The target is a thioesterase domain-containing protein from Amycolatopsis, possibly just one domain of it. The site runs from an N-terminal strand across a glycine-rich loop to neighbouring helices, offering exposed backbone, hydrophobic patches and several basic side chains.

Target sequence: MTTTTASSRLVPLVRKGSRPSAVLLPGAGGGLGYYLKLAGFLGKTRNVYGIRASGLVAGEGTENRVPDMVDSVVQVLDNAGVEPDLVLGWSMGGVIGWETSRRLAERGVEPSLVMLDTSPFSFAAGDGFADWLLDKIGGMLGPRPDEEAAARVKRVLEGQLTALSDNKVEREYAGRVLYFACAEPEDVREQNLAAWRQLAPDFSAHQVDVDHYSIAKPENFPALREPLAAFLTT

The starting design is a 73-residue minibinder: DDDDKYAKNFSENPDSGIIYLQIRKKFAKTPKGRKKGKRIFEKLLKRQQGYDVDDEELDNVDWDNDDDDFYDD

Computed backbone of the complex, before any changes:
Amino acid sequence: MTTTTASSRLVPLVRKGSRPSAVLLPGAGGGLGYYLKLAGFLGKTRNVYGIRASGLVAGEGTENRVPDMVDSVVQVLDNAGVEPDLVLGWSMGGVIGWETSRRLAERGVEPSLVMLDTSPFSFAAGDGFADWLLDKIGGMLGPRPDEEAAARVKRVLEGQLTALSDNKVEREYAGRVLYFACAEPEDVREQNLAAWRQLAPDFSAHQVDVDHYSIAKPENFPALREPLAAFLTT
Amino acid sequence: DDDDKYAKNFSENPDSGIIYLQIRKKFAKTPKGRKKGKRIFEKLLKRQQGYDVDDEELDNVDWDNDDDDFYDD
Repeated sequence: MTTTTASSRLVPLVRKGSRPSAVLLPGAGGGLGYYLKLAGFLGKTRNVYGIRASGLVAGEGTENRVPDMVDSVVQVLDNAGVEPDLVLGWSMGGVIGWETSRRLAERGVEPSLVMLDTSPFSFAAGDGFADWLLDKIGGMLGPRPDEEAAARVKRVLEGQLTALSDNKVEREYAGRVLYFACAEPEDVREQNLAAWRQLAPDFSAHQVDVDHYSIAKPENFPALREPLAAFLTT
Repeated sequence: DDDDKYAKNFSENPDSGIIYLQIRKKFAKTPKGRKKGKRIFEKLLKRQQGYDVDDEELDNVDWDNDDDDFYDD
């Protein structure tokens, strides 16, 4: 017997009884599809859930401020009764993961946090960047995308870019943090690392030779596997 | 044609497209594998839509393995 709601954004990717939980938070476009291989890896020891962005399904509204996105994620976790011991996010998903982890820590739930090339700084997208980025993530639309689906993904992405333009991470997180840093551009990498080291007293970093928009793709998971395994066993 | 059969799912859940392509690639090698892939896609899509499908076959898929898995049982 399964109780379902059509409005739930929590997506069980691997669920095998009573085990610790991992929560995956999406990057650009708001989808979970790039995370399947990672979820398989984590799923050997954890129940793995993703929380997709609001707005991908018809009738949902989009979100355009980080505090609102974090409130929404916390509410989804509360409704599902999920208390993660691991949170992971690519890019913006790492910002949401950071702030969500801080909220959970206020009530005694302190997950380990993994971020894939996340910046703590605000980001002001230039003209045309949303369309360029939509093209970069167009594979999530599948083999016969229609205009309505593409428009929904674009609106989600626009909300994400608005949120990042107005956001800066300023508060510490005492939990364990593993950070994967893309090698290029070097100046951005070093700026992000310096900022995160000051914000995260328990911080480990690993450099990966892929670009920001590729690091979460399944074909690049082998580059993350061993540092992630080491982090999870220590 | 499976692409045409699932066109509505792609338009209703844009993320389902990349998932479909990964499943098709993973389960392509035999007719038995392709049937399993189709079941797995449909079950995962229900979870993406918010339906809490409790399913052992879905949860035993080894997504970490590129080659799967007409041998999985």

All structures and outcomes here come from computational prediction and assessment of the interface, not from experiment. Substitutions are always in the binder, and each variant is made from and compared with the working design, the best so far.

We begin with D3→R and R47→S. Binder D3 rests on target P143, while R47 lies against target P12 and hydrogen-bonds to its backbone, close to the like charge of target R15. The variant ranks worse. R3 finds no steady partner, S47 keeps the hydrogen bond but not the packing, and binder D59 loses its bond to the R15 backbone. Those losses seem to outweigh any relief of repulsion.

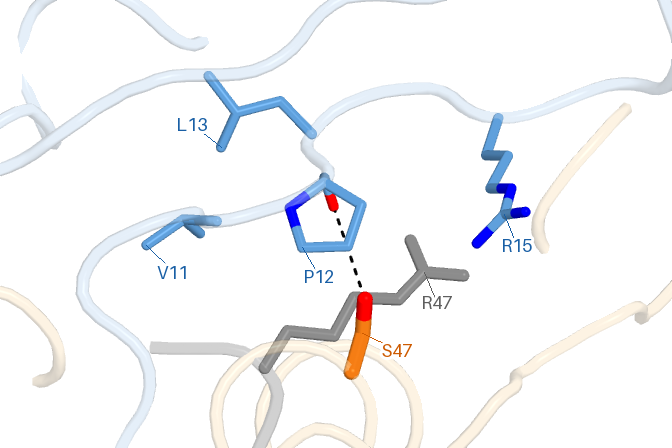
R47→S beside target V11, P12, L13 and R15, with the old side chain gray, the new one orange and target residues blue. These views use one predicted model apiece and draw its polar contacts as dashes; the text counts only contacts that most of the models share.

Next come S11→E and Q22→L. S11 sits against target D146 and makes a backbone hydrogen bond to target R152; Q22 bonds to the backbone of target G33 and touches L36 and P218. The modelled interface deteriorates. Leucine keeps the packing but cannot make a side-chain hydrogen bond, and E11 only grazes D146, losing R152. A glutamate may be unwelcome beside that acidic residue.

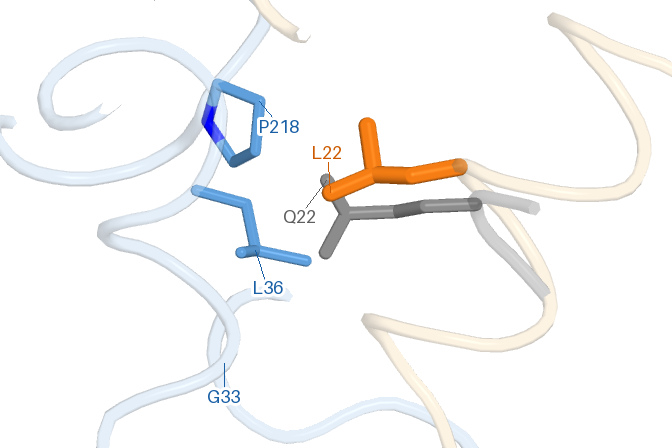
Q22→L with target G33, L36 and P218.

D59→N is paired with D62→E. D59 lies against target R15 and bonds to its backbone, while D62 only brushes target K44. Conservative as they look, the substitutions are predicted to be very damaging, leaving no reliable pose. Accepting a bond from a backbone NH beside an arginine may call for the carboxylate at 59, though E62 could share the blame.

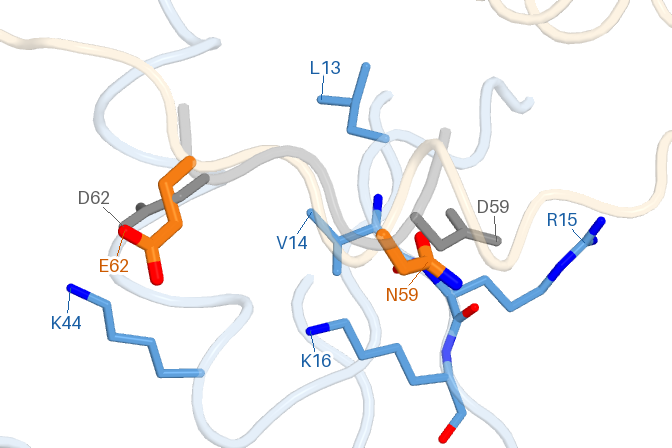
D59→N and D62→E overlaid on the earlier pose, near target R15, K16 and K44.

In the second helix, Y20→V replaces a ring resting on target P143, and Q22→R replaces the partner of the target's G33 backbone. This variant ranks far worse and cannot be placed with confidence. Valine probably falls short of the proline, and arginine may fit poorly where glutamine meets the loop.

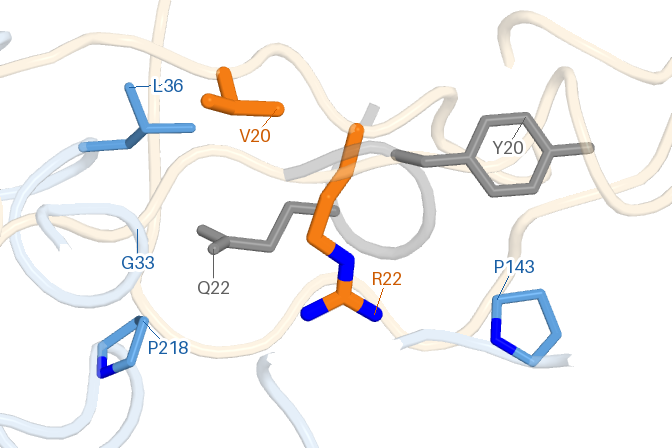
Y20→V and Q22→R overlaid on the earlier pose, with target G33, L36, P143 and P218.

S16→A and K35→E alter a residue that skims target M140 and one with no consistent target contact. The pair is predicted to be advantageous and enters the working design. A16 still only skims M140 and E35 has no steady partner, so their contacts do not explain the gain. Alanine's preference for helices might contribute.

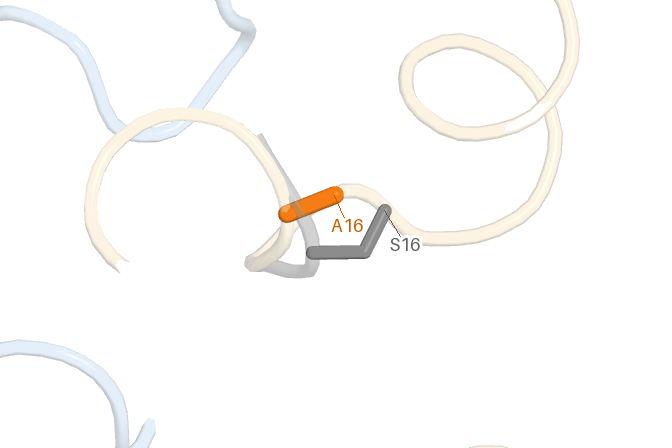
S16→A, with no target residue near enough to draw.

A16→S then restores the serine, alongside D54→R; the old residues lightly touch target M140 and R15, respectively. The combination is predicted to be tolerated, ranking about the same, and is not kept. R54 settles against target R15 and K16, and other packing appears, but binder D4, S11 and D64 lose polar links. Gains and losses may cancel.

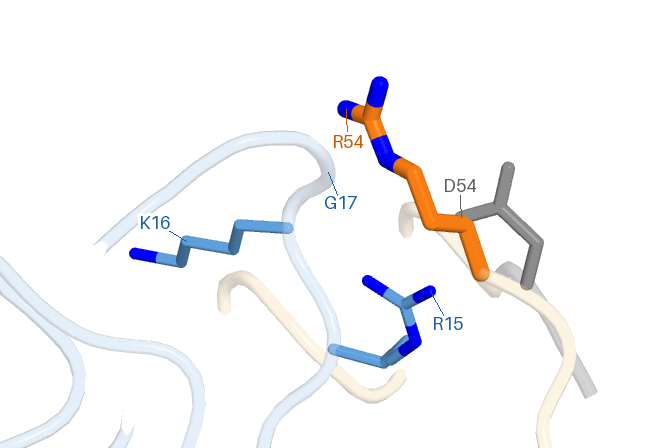
D54→R near target R15, K16 and G17, with the old binder overlaid on the new pose.

F10→Y and W63→I change two aromatics, which lie on target P143 and L36, respectively. The modelled interface deteriorates sharply, and no dependable pose emerges. Isoleucine offers much less surface than tryptophan, and tyrosine adds a hydroxyl to a nonpolar contact; either could be responsible.

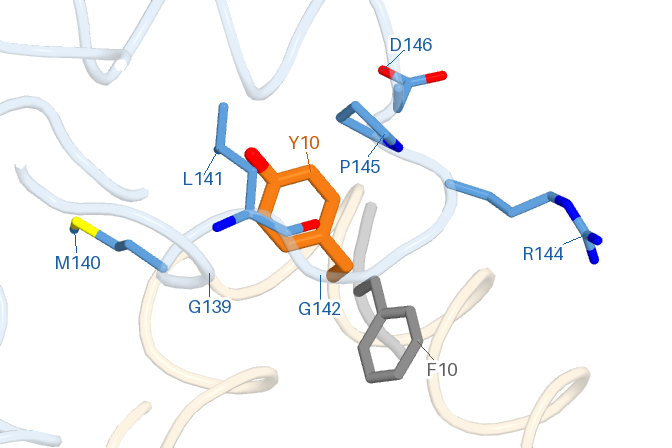
F10→Y overlaid on the earlier pose, near target M140, L141, G142 and P145.

S11→E returns, now with N65→F. S11 contacts target D146 and R152, whereas N65 has no regular partner. The variant ranks much worse, with its placement uncertain. This again fits repulsion from the target's D146 and E148, although an exposed phenylalanine may bring its own cost.

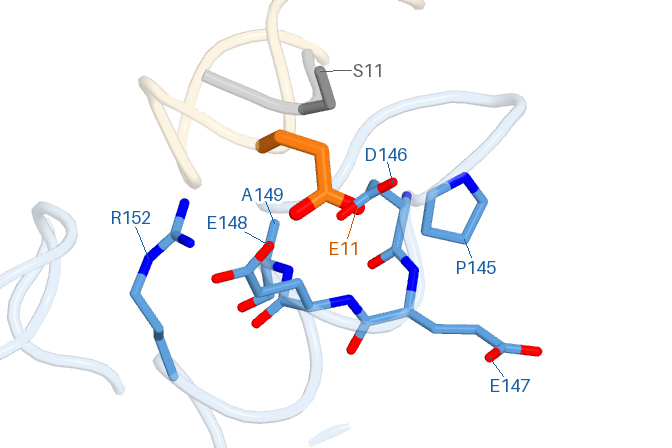
S11→E overlaid on the earlier pose, near target D146, E147, E148 and R152.

In the third helix, R47→K alters the residue holding target P12, and Q49→E one that grazes target S7 and S8. The predicted damage is severe, with no trustworthy pose. Lysine preserves the charge, so if position 47 is the cause, arginine's shape and hydrogen-bonding reach probably matter more.

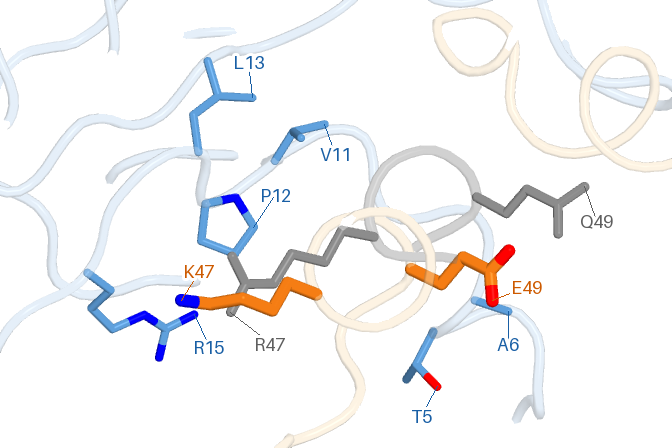
R47→K and Q49→E with target T5, A6, P12 and R15.

R47→V tests the same contact with target P12, together with D54→G at the fringe of target R15. This too ranks far worse and yields no convincing pose. Valine cannot donate a side-chain hydrogen bond, and glycine may loosen the binder's loop.

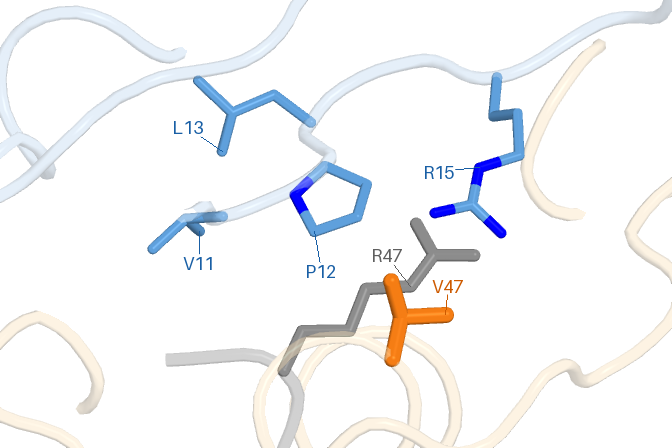
R47→V with target V11, P12, L13 and R15.

G17→L and G50→W replace two glycines. G17 makes a backbone-to-backbone hydrogen bond with target M140, and G50 lightly touches target T4 and S8. The modelled interface deteriorates badly, leaving the pose unresolved. Bulky side chains may not fit where the chains approach closely.

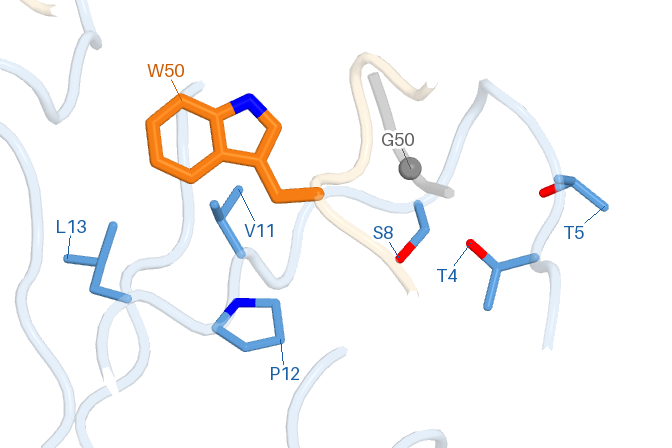
G50→W overlaid on the earlier pose, near target T4, T5, S8 and P12.

D4→R and D62→I replace aspartates that, in the working design, form salt bridges with target R144 and K44. The pair is predicted to be highly damaging, and the binder has no assured placement. Neither replacement can pair with a basic residue, and R4 would probably repel R144.

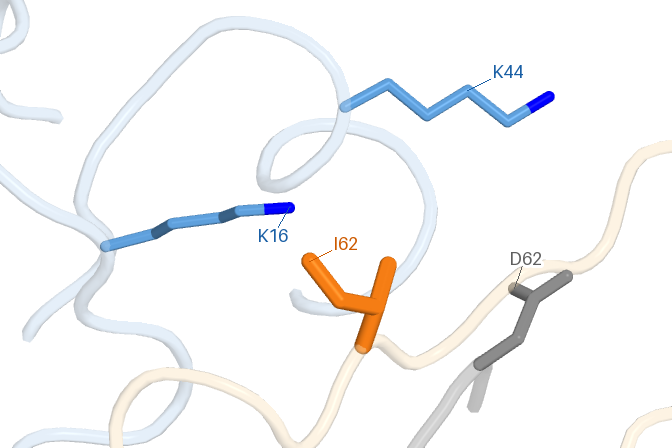
D62→I with target K16 and K44.

A16→V comes with I19→S. A16 is at the edge of target M140, while I19 covers target G33 and L36. The variant ranks far worse, without a credible pose. Serine likely leaves that hydrophobic patch poorly covered, and β-branched valine is less suited to a helix than alanine.

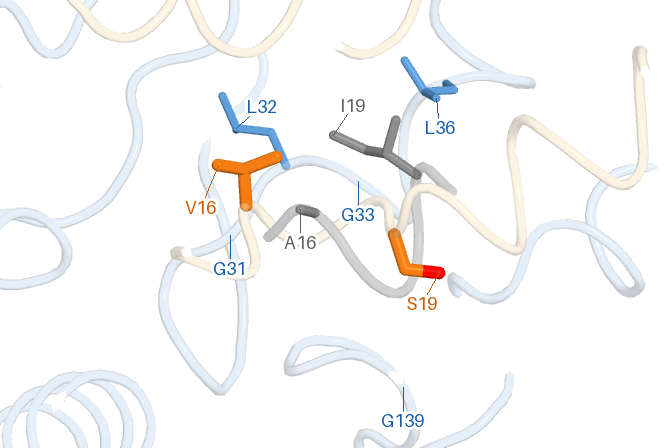
A16→V and I19→S overlaid on the earlier pose, with target G31, L32, G33 and L36.

S11→K and I19→F revisit the residue against target D146 and R152 and the one over target G33 and L36. The modelled interface improves, and both are carried forward. K11 retains the serine's contacts and adds a salt bridge to target E148, while F19 extends its reach to target L13 and L32. Charge complementarity and fuller hydrophobic coverage are both plausible reasons, consistent with the earlier glutamate and serine variants, but their shares cannot be separated.

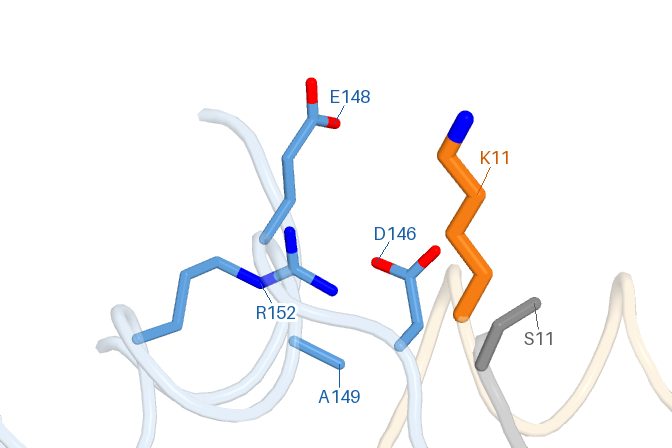
S11→K with target D146, E148, A149 and R152.

Next are E12→L and D15→P. E12 only brushes the target around L56 and R152, whereas D15 sits against target G31 and L32 and bonds to the backbone of L32 and G33. The variant ranks worse. P15 instead touches target L56, L141, A149 and V153, and the backbone bond to R152 passes from binder K11 to L12. Binder D3 and D4 also lose contacts. The new packing apparently cannot replace an aspartate bound to the loop's backbone.

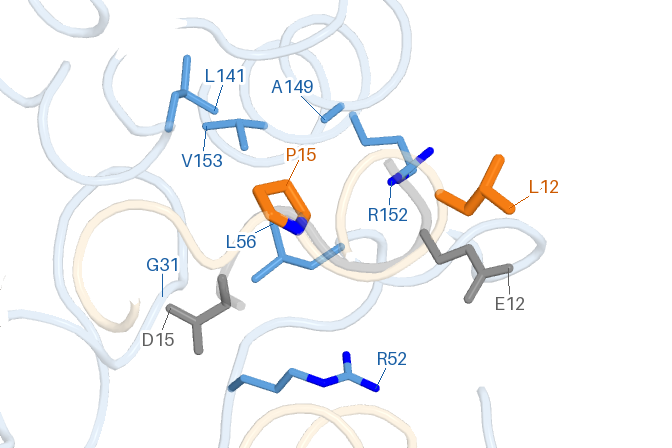
E12→L and D15→P with target G31, L56, L141, A149, R152 and V153.

Q48→M is combined with G50→N. Q48 lies on target V11 and has a backbone hydrogen bond to target S8, which G50 just touches. These are predicted to be advantageous and join the working design. M48 keeps V11 and bonds backbone to backbone with S8, while N50 has no stable contact. Binder D52 loses its salt bridge to target R15, but binder Y51 now lies on target L10 and P12 and makes a backbone bond to R15. The benefit may therefore be partly indirect, through a reseated loop.

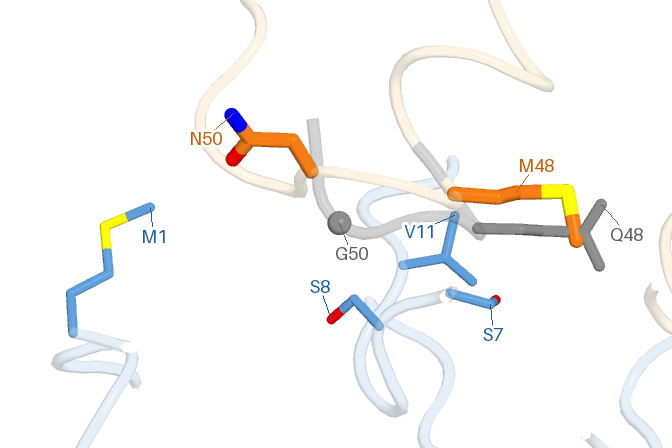
Q48→M and G50→N with target M1, S7, S8 and V11.

Q22→Y and R47→Q change the residues bonded to the backbone of target G33 and P12, respectively. The variant ranks far worse, and the pose shifts. Y22 touches target P218 instead of G33 and L36, Q47 rests on P12 without the hydrogen bond, and binder D59 lets go of the target's R15 backbone. Losing these anchors probably lets the binder slip.

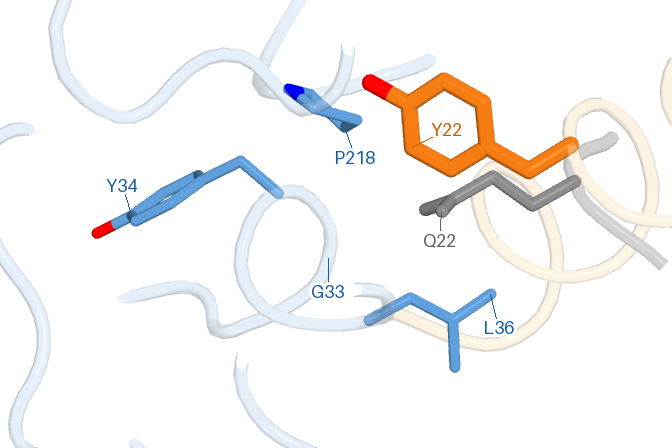
Q22→Y with target G33, Y34, L36 and P218.

The best design overall carries S11→K, S16→A, I19→F, K35→E, Q48→M and G50→N. It ranks far better than the start, and its interface is predicted with confidence.

Final sequence: DDDDKYAKNFKENPDAGIFYLQIRKKFAKTPKGREKGKRIFEKLLKRMQNYDVDDEELDNVDWDNDDDDFYDD

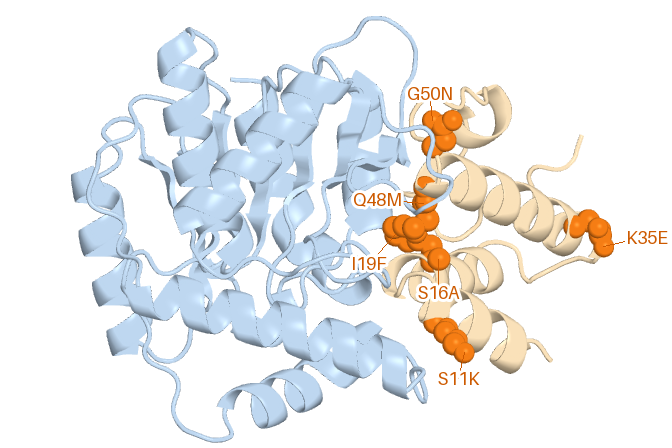
The final complex, with the target pale blue, the binder pale orange and side chains that differ from the start as orange spheres.

Since substitutions came in pairs, preferences at single positions remain inferences. The predictions favor a binder that hydrogen-bonds to the target's exposed backbone: D15 to L32 and G33, Q22 to G33, R47 to P12, and D59 to R15. Every variant replacing one of these binder residues ranks worse, even when the change is conservative.

Around those anchors, the models favor large hydrophobic side chains: F19 over target L13, L32 and L36, W63 on L36 and G40, F10 against L141 and P145, M48 on V11, and Y51 on L10 and P12. Binder D62, D64 and D66 supply the acids for the target's basic patch of K37, K44 and R225. At binder position 11, lysine looks preferable to glutamate, although its salt bridge to target E148 is not seen in the final model.

On these predictions, avoid trading backbone hydrogen bonds for packing, shrinking the hydrophobic residues over target L36, removing acids that face the target's lysines and arginines, or putting bulky side chains at both binder positions 17 and 50.